# Antibody variants against a bacterial glycogen-binding domain protein

The antibody Fv covers two patches on its target, a bacterial AMP-activated protein kinase glycogen-binding domain-containing protein. VL lies over a largely hydrophobic surface of strands and loops, while VH mainly meets an acidic turn bearing a phenylalanine. All structures and binding effects here are computed and still need experimental confirmation.

Target: MKRLILQLTAVTLCLTGCAATHYHERKSERVTFYLMAPGAEKVEFVSSLDAYNPHRASRLSGSRWAVTVVPNSEFRYFYIVDGAVFLPECELYEKDDFGSRNCVYVPGK

Starting design: VH: QVQLQESGPGLVKPSQTLSLTCSFSGFSLDAESVGVGWIRQPSGKGLEWLAHIREDGKKRYNPSLKSRLTISKDTSKNQVSLKITSVTAADTAVYFCARLDRTDRNLDSWGQGTLVTVSS VL: DIQMTQSTSSLSASVGDRVTITCRASQSVGLWLNWYQQKPGKAVKLLIYWASTLQSGVPSRFSGSGSGTDYTLTISSLQQEDFATYFCQQGLIPLLTFGQGTKLEIK

Here is the predicted structure of the unmutated complex.
Amino acid sequence: MKRLILQLTAVTLCLTGCAATHYHERKSERVTFYLMAPGAEKVEFVSSLDAYNPHRASRLSGSRWAVTVVPNSEFRYFYIVDGAVFLPECELYEKDDFGSRNCVYVPGK
Amino acid sequence: QVQLQESGPGLVKPSQTLSLTCSFSGFSLDAESVGVGWIRQPSGKGLEWLAHIREDGKKRYNPSLKSRLTISKDTSKNQVSLKITSVTAADTAVYFCARLDRTDRNLDSWGQGTLVTVSS
Amino acid sequence: DIQMTQSTSSLSASVGDRVTITCRASQSVGLWLNWYQQKPGKAVKLLIYWASTLQSGVPSRFSGSGSGTDYTLTISSLQQEDFATYFCQQGLIPLLTFGQGTKLEIK
Repeated sequence: MKRLILQLTAVTLCLTGCAATHYHERKSERVTFYLMAPGAEKVEFVSSLDAYNPHRASRLSGSRWAVTVVPNSEFRYFYIVDGAVFLPECELYEKDDFGSRNCVYVPGK
Repeated sequence: QVQLQESGPGLVKPSQTLSLTCSFSGFSLDAESVGVGWIRQPSGKGLEWLAHIREDGKKRYNPSLKSRLTISKDTSKNQVSLKITSVTAADTAVYFCARLDRTDRNLDSWGQGTLVTVSS
Repeated sequence: DIQMTQSTSSLSASVGDRVTITCRASQSVGLWLNWYQQKPGKAVKLLIYWASTLQSGVPSRFSGSGSGTDYTLTISSLQQEDFATYFCQQGLIPLLTFGQGTKLEIK
């Protein structure tokens, strides 16, 4: 019963997708990653920068979430949205050791 | 509903090949980001991962046992098989199969296990 | 290889107790730490994945915490059905490894 309700909420999140559902901006040594996740209660950023320790993103507005990192190299990442893996549309992907796609950030790109 | 069931010989003589079959339902090993793996447990001891095979056919083996292990799948029958060659008493254990979720990187559904005894 | 160590092999407790089981990895495994419950004669059950995420159908008295190399499983108020053996397992690399297990027994 609770699982069905959560799944319907997740489907609702997908209905508001647009071209800018995920992007990032570099300012100096910092890179801020943005995710549009309508209806989400919790968004986490997970990356190879620190062996995939999750970092809670901050809600900037009802649908927009942000997390800032200081990368020193190329890294792989994905999001966890309300306890489920979420892989946004990205410019670059790599398969991890289990064969699952991750987004890739390349400095200067 | 995901279910997995192990079947095996119960008793195997030393130096023979142990063959195990995992039959499963509630998912398909051809179009999902999953795998099926084998784990064993000697009596009173911990869990030892042996191998897994992914839906795309890629395989991974426990390095300490790699030369003796062969994993394969029959996607049309929803079955995964494991063979262990040249068995000894050290291979006596309960053998489990389990579904590997490749995204979440966990073994989210397990069979009940089947006991295999290696004895003269 | 990534070695997983559960330093306590056996733990005695009473119904209603708060119980903590620990797990240490030989290197950082980050998010990729799972907890399993094993009872005799039953299939092994996934309890917690991603270090702290509760698997569907698992009671909320179970929780996981930790990062890097040190992880814990907590049962906030032990129930009769919780007496079992608990294993941690790393999923950082596909060469999966388990802790030795911690058997939780009636005091």

Numbering is sequential along each chain. Binder residues carry a VH or VL prefix, and unprefixed residues belong to the target.

## 1. VH E55W, VH R102T, VL I93T

VH E55 has no stable target contact, VH R102 hydrogen-bonds to S100 and the F98 backbone, and VL I93 grazes F98. The mutant outperforms the start in silico by a wide margin and becomes the incumbent.

VH W55 rests on G99, and VH T102 packs against F98 while keeping its backbone bond to S100. VL T93 stays peripheral. VH R54 now engages D97 and F98, and VL G68 bonds to N53. A closer fit around the F98 turn may explain the gain, though no single edit can be credited.

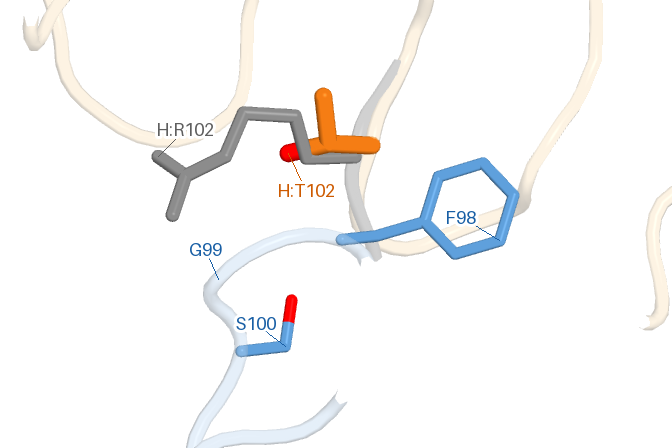
VH R102T beside F98, G99 and S100, with the old side chain gray, the new one orange and target residues blue. In every panel, a dashed line is a polar contact in that particular model; the discussion ignores those that don't recur across predictions.

## 2. VH T103L, VL L31W

VH T103 contacts V85. VL L31 sits among V46, P54 and I80 and pairs backbones with Y52. The change is computed to be unfavorable.

VH L103 only brushes V85. VL W31 still occupies the hydrophobic patch, but VL G68 loses its bond to N53 and VL L92 its packing with Y52. The bulky indole may displace its neighbors.

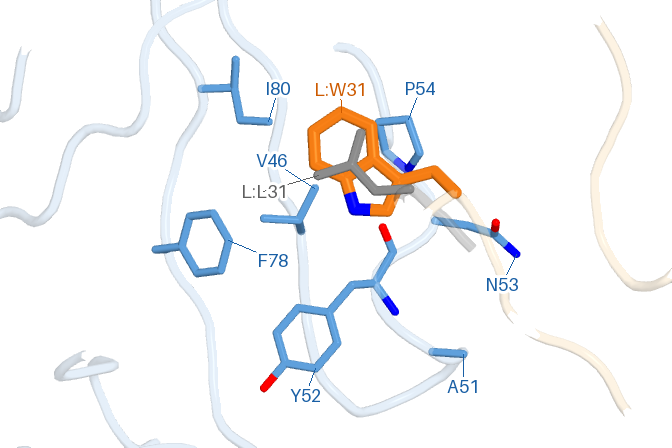
VL L31W among V46, Y52, P54, F78 and I80.

## 3. VH R60S, VH T102V

VH R60 bonds to the D97 backbone, and VH T102 touches F98 and S100. This pair is expected to hurt badly.

No reliable complex is predicted. Serine shortens a hydrogen-bond donor and valine replaces a hydroxyl with a methyl, but this mutant cannot separate the two effects.

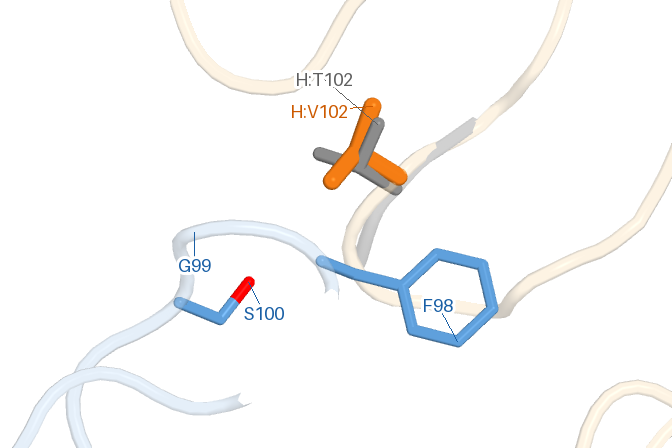
VH T102V near F98, G99 and S100, superimposed on the incumbent's pose.

## 4. VH T102Y, VH T103L

These CDR-H3 threonines pack against F98 and V85, respectively. The mutant underperforms in silico.

Both replacements keep those partners, but the backbone bond to S100 disappears, as do contacts from VH R54 and VH W55 to the turn. Larger side chains probably crowd this corner.

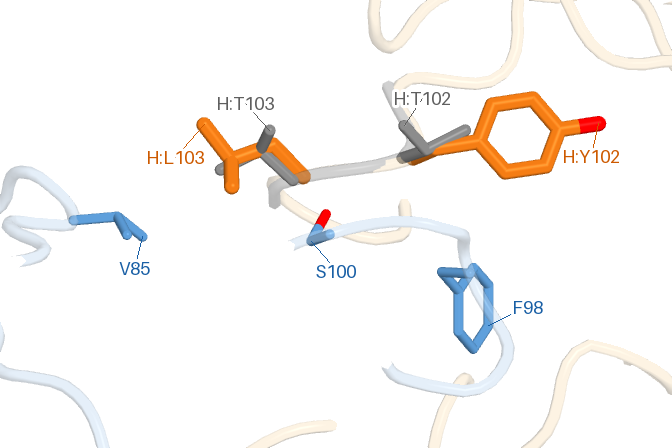
VH T102Y and VH T103L with V85, F98 and S100.

## 5. VH R105K, VL V29T

VH R105 forms a salt bridge with D96 and lies against F98, while VL V29 skims A51. The result is computed to be strongly unfavorable.

The same contacts persist, yet the binder shifts. Lysine may position it differently from arginine's flat guanidinium, or threonine may disturb CDR-L1. The contacts do not settle which.

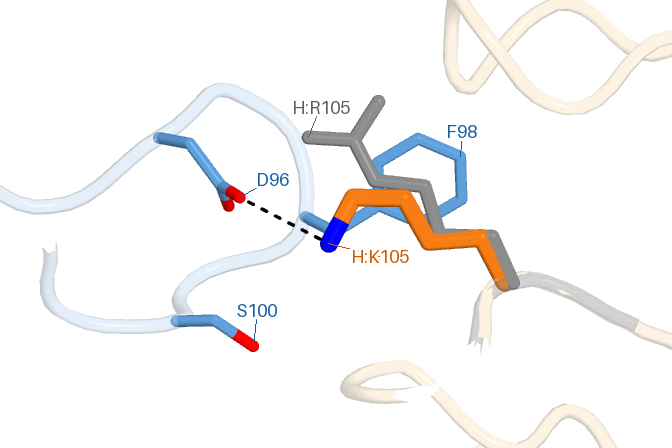
VH R105K beside D96, F98 and S100.

## 6. VL L92Y, VL P94K

VL L92 touches Y52, and VL P94 lies against D97 and F98. Together the edits are expected to help, and both enter the incumbent.

VL Y92 spans A51 and Y52. VL K94 packs against D97 alone, and VH R54 loses a bond to the F98 backbone. Broader aromatic coverage or positive charge near the acidic turn could contribute, although no new salt bridge appears.

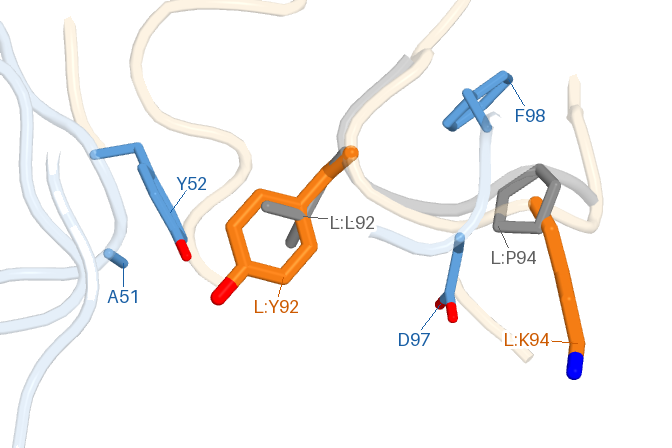
VL L92Y and VL P94K with A51, Y52, D97 and F98.

## 7. VL S28G, VL G30S, VL K94R

VL S28 and VL G30 lightly touch the loop around A51 and N53, and VL K94 contacts D97. In silico, this combination underperforms severely.

Its placement on the target is uncertain. Relocating a glycine could reshape CDR-L1, but the arginine may also be responsible.

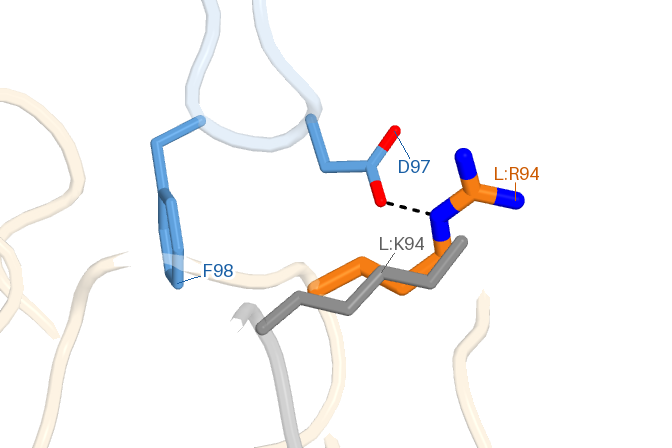
VL K94R near D97 and F98.

## 8. VH R60W, VH R105Q, VL S28Y

VH R60 bonds to the D97 backbone, VH R105 engages D96 and F98, and VL S28 borders D50, A51 and N53. The set is computed to be highly unfavorable.

No dependable pose emerges. Removing two positive charges from beside the acidic turn is a plausible cause.

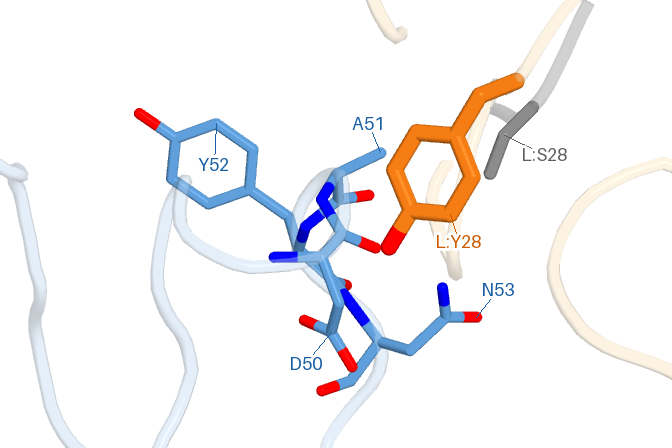
VL S28Y near D50, A51, Y52 and N53, overlaid on the incumbent's pose.

## 9. VL W32I, VL G91V

VL W32 packs with Y52 and F78, while VL G91 just reaches F98. These edits are expected to hurt greatly.

The prediction yields no trustworthy arrangement. Isoleucine offers the aromatic pair less surface, and valine may not fit where glycine sits.

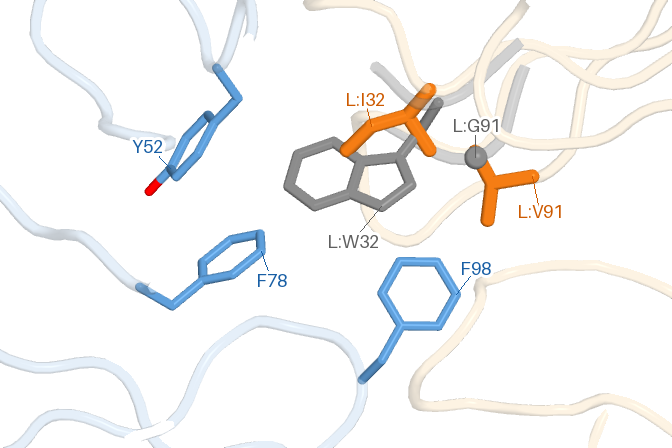
VL W32I and VL G91V with Y52, F78 and F98, placed on the incumbent's pose.

## 10. VL W50I

VL W50 covers I80, G83, A84 and V85. The mutant outperforms the incumbent in silico and replaces it.

VL I50 makes only glancing contact, but VL T53 gains a bond to the G83 backbone, VL S28 bonds to N53, and VL K94 reaches F98. The smaller side chain seems to let the surrounding loops settle closer.

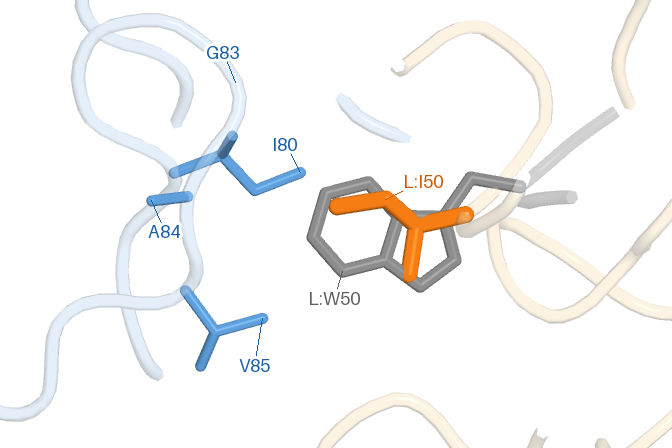
VL W50I beside I80, G83, A84 and V85.

## 11. VL L31I, VL G91A

VL L31 contacts P54, F78 and I80 and bonds to the Y52 backbone. VL G91 grazes F98. The computed effect is neutral, so the incumbent stays.

VL I31 keeps those interactions and adds V46, while VL A91 remains marginal. Both conservative edits appear to be accommodated.

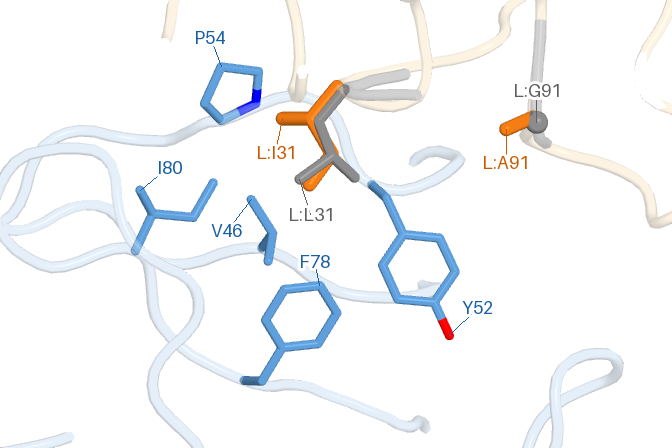
VL L31I and VL G91A with V46, Y52, P54, F78 and I80.

## 12. VH R60S, VL L31I, VL Y92F

VH R60 bonds to D97, VL L31 occupies the hydrophobic patch, and VL Y92 rests on A51. The mutant roughly ties in silico and is not carried forward.

VH S60 loses steady contact, VL I31 again adds V46, and VL F92 retains A51. Unless the edits offset one another, the arginine and the tyrosine hydroxyl are dispensable here. That casts suspicion on VH T102V in mutant 3, though the backgrounds differ.

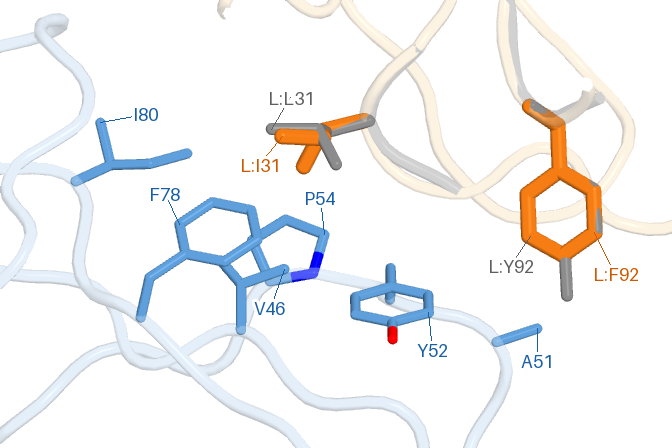
VL L31I and VL Y92F among V46, A51, Y52, P54, F78 and I80.

## 13. VH D104Y

VH D104 scarcely reaches V85. The edit is expected neither to help nor to hurt, leaving the incumbent in place.

VH Y104 packs against V85 and bonds to its backbone. Meanwhile VL L31 trades F78 for Y52, VL T53 loses its G83 bond, and VL K94 leaves F98. Gains and losses may cancel.

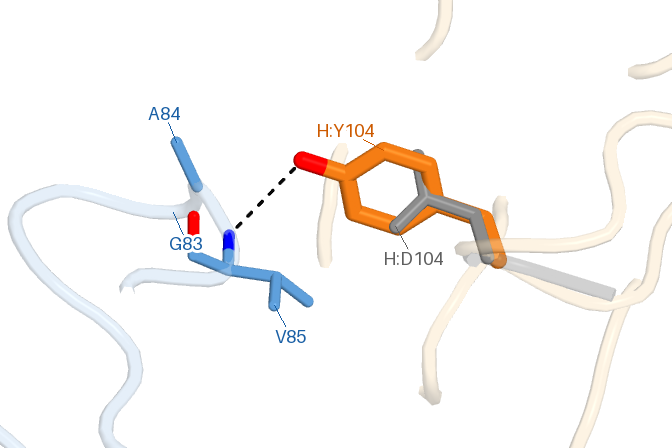
VH D104Y beside G83, A84 and V85.

## 14. VH T103N, VL L31F, VL G91L

VH T103 meets V85, VL L31 lies on P54, F78 and I80, and VL G91 borders F98. The mutant underperforms heavily in silico.

Its binding geometry is unresolved. Added bulk at either VL site could obstruct the fit, and polar asparagine may suit V85 poorly.

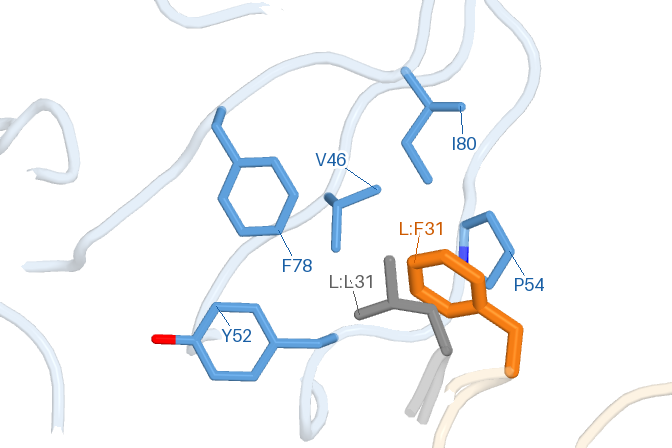
VL L31F with V46, Y52, P54, F78 and I80.

## 15. VL G91A, VL Y92K

VL G91 sits at the edge of F98, and VL Y92 packs against A51. The pair is computed to be unfavorable.

Both new residues merely brush F98. The A51 packing goes, along with the VL S28 bond to N53 and the VL K94 contact with F98. Since the alanine is tolerated in mutant 11, replacing the ring with lysine is the likelier cause.

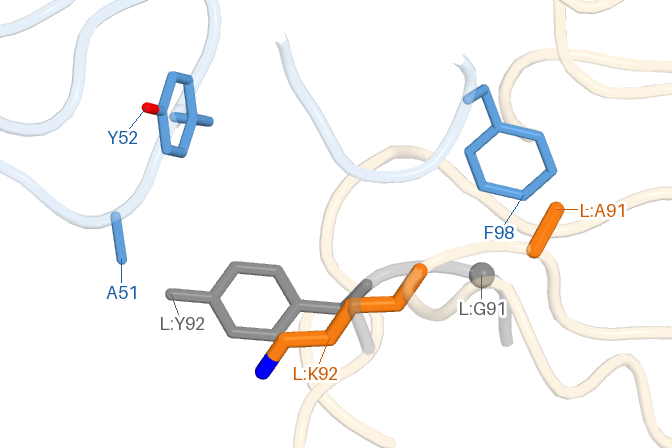
VL Y92K and VL G91A near A51, Y52 and F98.

## 16. VH R54W, VH R105V, VL K94R

VH R54 and VL K94 both contact D97 and F98, while VH R105 holds D96 and F98. The combination is expected to hurt substantially.

No credible pose is found. As in mutant 8, two VH arginines leave the acidic turn, which suggests a loss of charge complementarity.

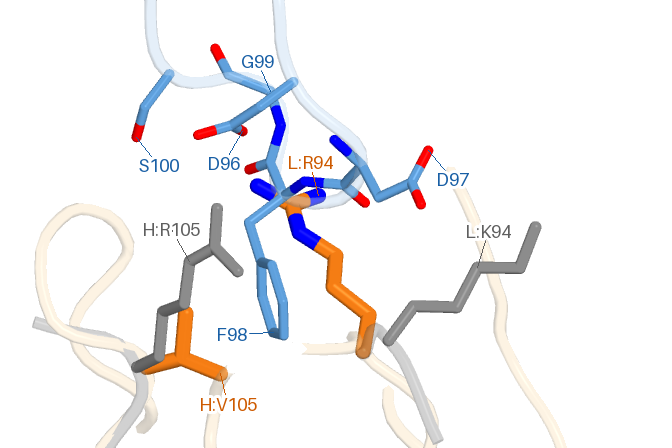
VL K94R and VH R105V along D96 to S100, superimposed on the incumbent's pose.

## 17. VL Y92W

VL Y92 lies against A51. This lone edit is computed to be very unfavorable.

VL W92 moves onto Y52, and VL W32 gains V85. However, VL L31 loses its backbone pairing with Y52, and VL S28 and VL G68 lose their bonds to N53. The larger ring probably pushes this loop out of register with VL.

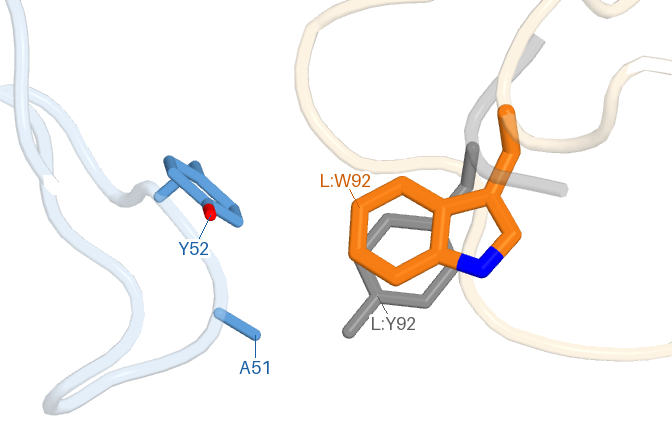
VL Y92W beside A51 and Y52.

## 18. VH W55Y, VH T102S

VH W55 covers G99, and VH T102 engages F98 and S100. In silico, the mutant underperforms by a large margin.

The complex cannot be placed with confidence. Both edits trim nonpolar surface beside the turn, which may loosen its packing.

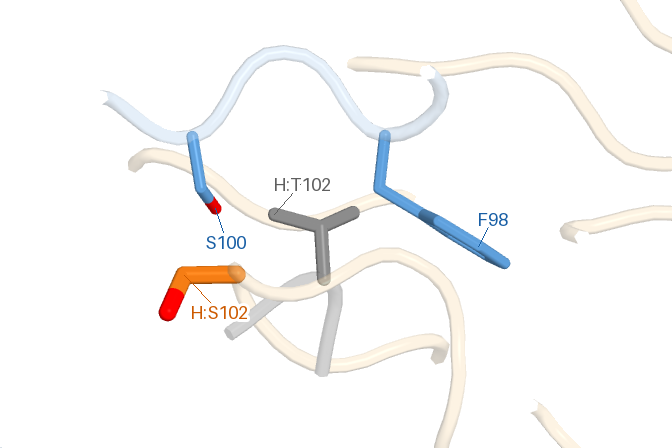
VH T102S near F98 and S100, overlaid on the incumbent's pose.

## What the predictions favor

Mutant 10 is the best design overall, with a confidently modelled interface, and it far outperforms the start in silico. It carries VH E55W, VH R102T, VL W50I, VL L92Y, VL I93T and VL P94K.

Final design: VH: QVQLQESGPGLVKPSQTLSLTCSFSGFSLDAESVGVGWIRQPSGKGLEWLAHIRWDGKKRYNPSLKSRLTISKDTSKNQVSLKITSVTAADTAVYFCARLDTTDRNLDSWGQGTLVTVSS VL: DIQMTQSTSSLSASVGDRVTITCRASQSVGLWLNWYQQKPGKAVKLLIYIASTLQSGVPSRFSGSGSGTDYTLTISSLQQEDFATYFCQQGYTKLLTFGQGTKLEIK

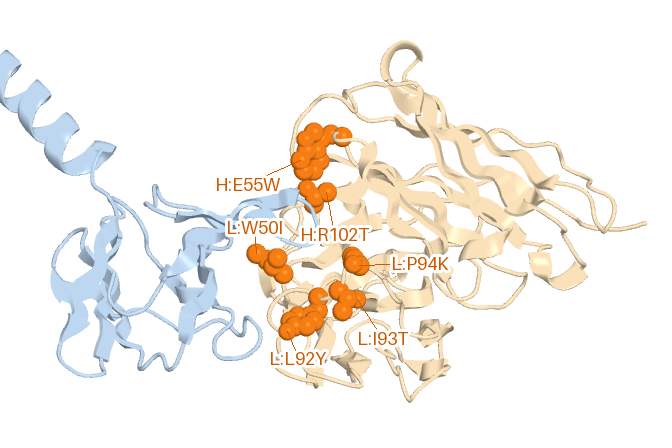
The final complex, with the target pale blue, the binder pale orange and side chains that differ from the start as orange spheres.

At the turn from D96 to S100, the predictions favor positive charge combined with close packing. VH R105 pairs with D96, VH R54 and VL K94 meet D97, and all three join VL L96 around F98. Tryptophan at VH 55 and threonine at VH 102 complete this arrangement, with VH T103 on nearby V85. These preferences rest on combined edits.

On the hydrophobic patch, they favor leucine or isoleucine at VL 31, tryptophan at VL 32, a single aromatic ring at VL 92, and isoleucine over tryptophan at VL 50. Hydrogen bonds to Y52 and N53 appear worth preserving.

The predictions discourage tryptophan or lysine at VL 92. More tentatively, they argue against aromatics at VL 31, anything larger than alanine at VL 91, and replacing VH T102 or VH R105. Extra bulk seems useful only where the neighboring hydrogen-bond network largely survives.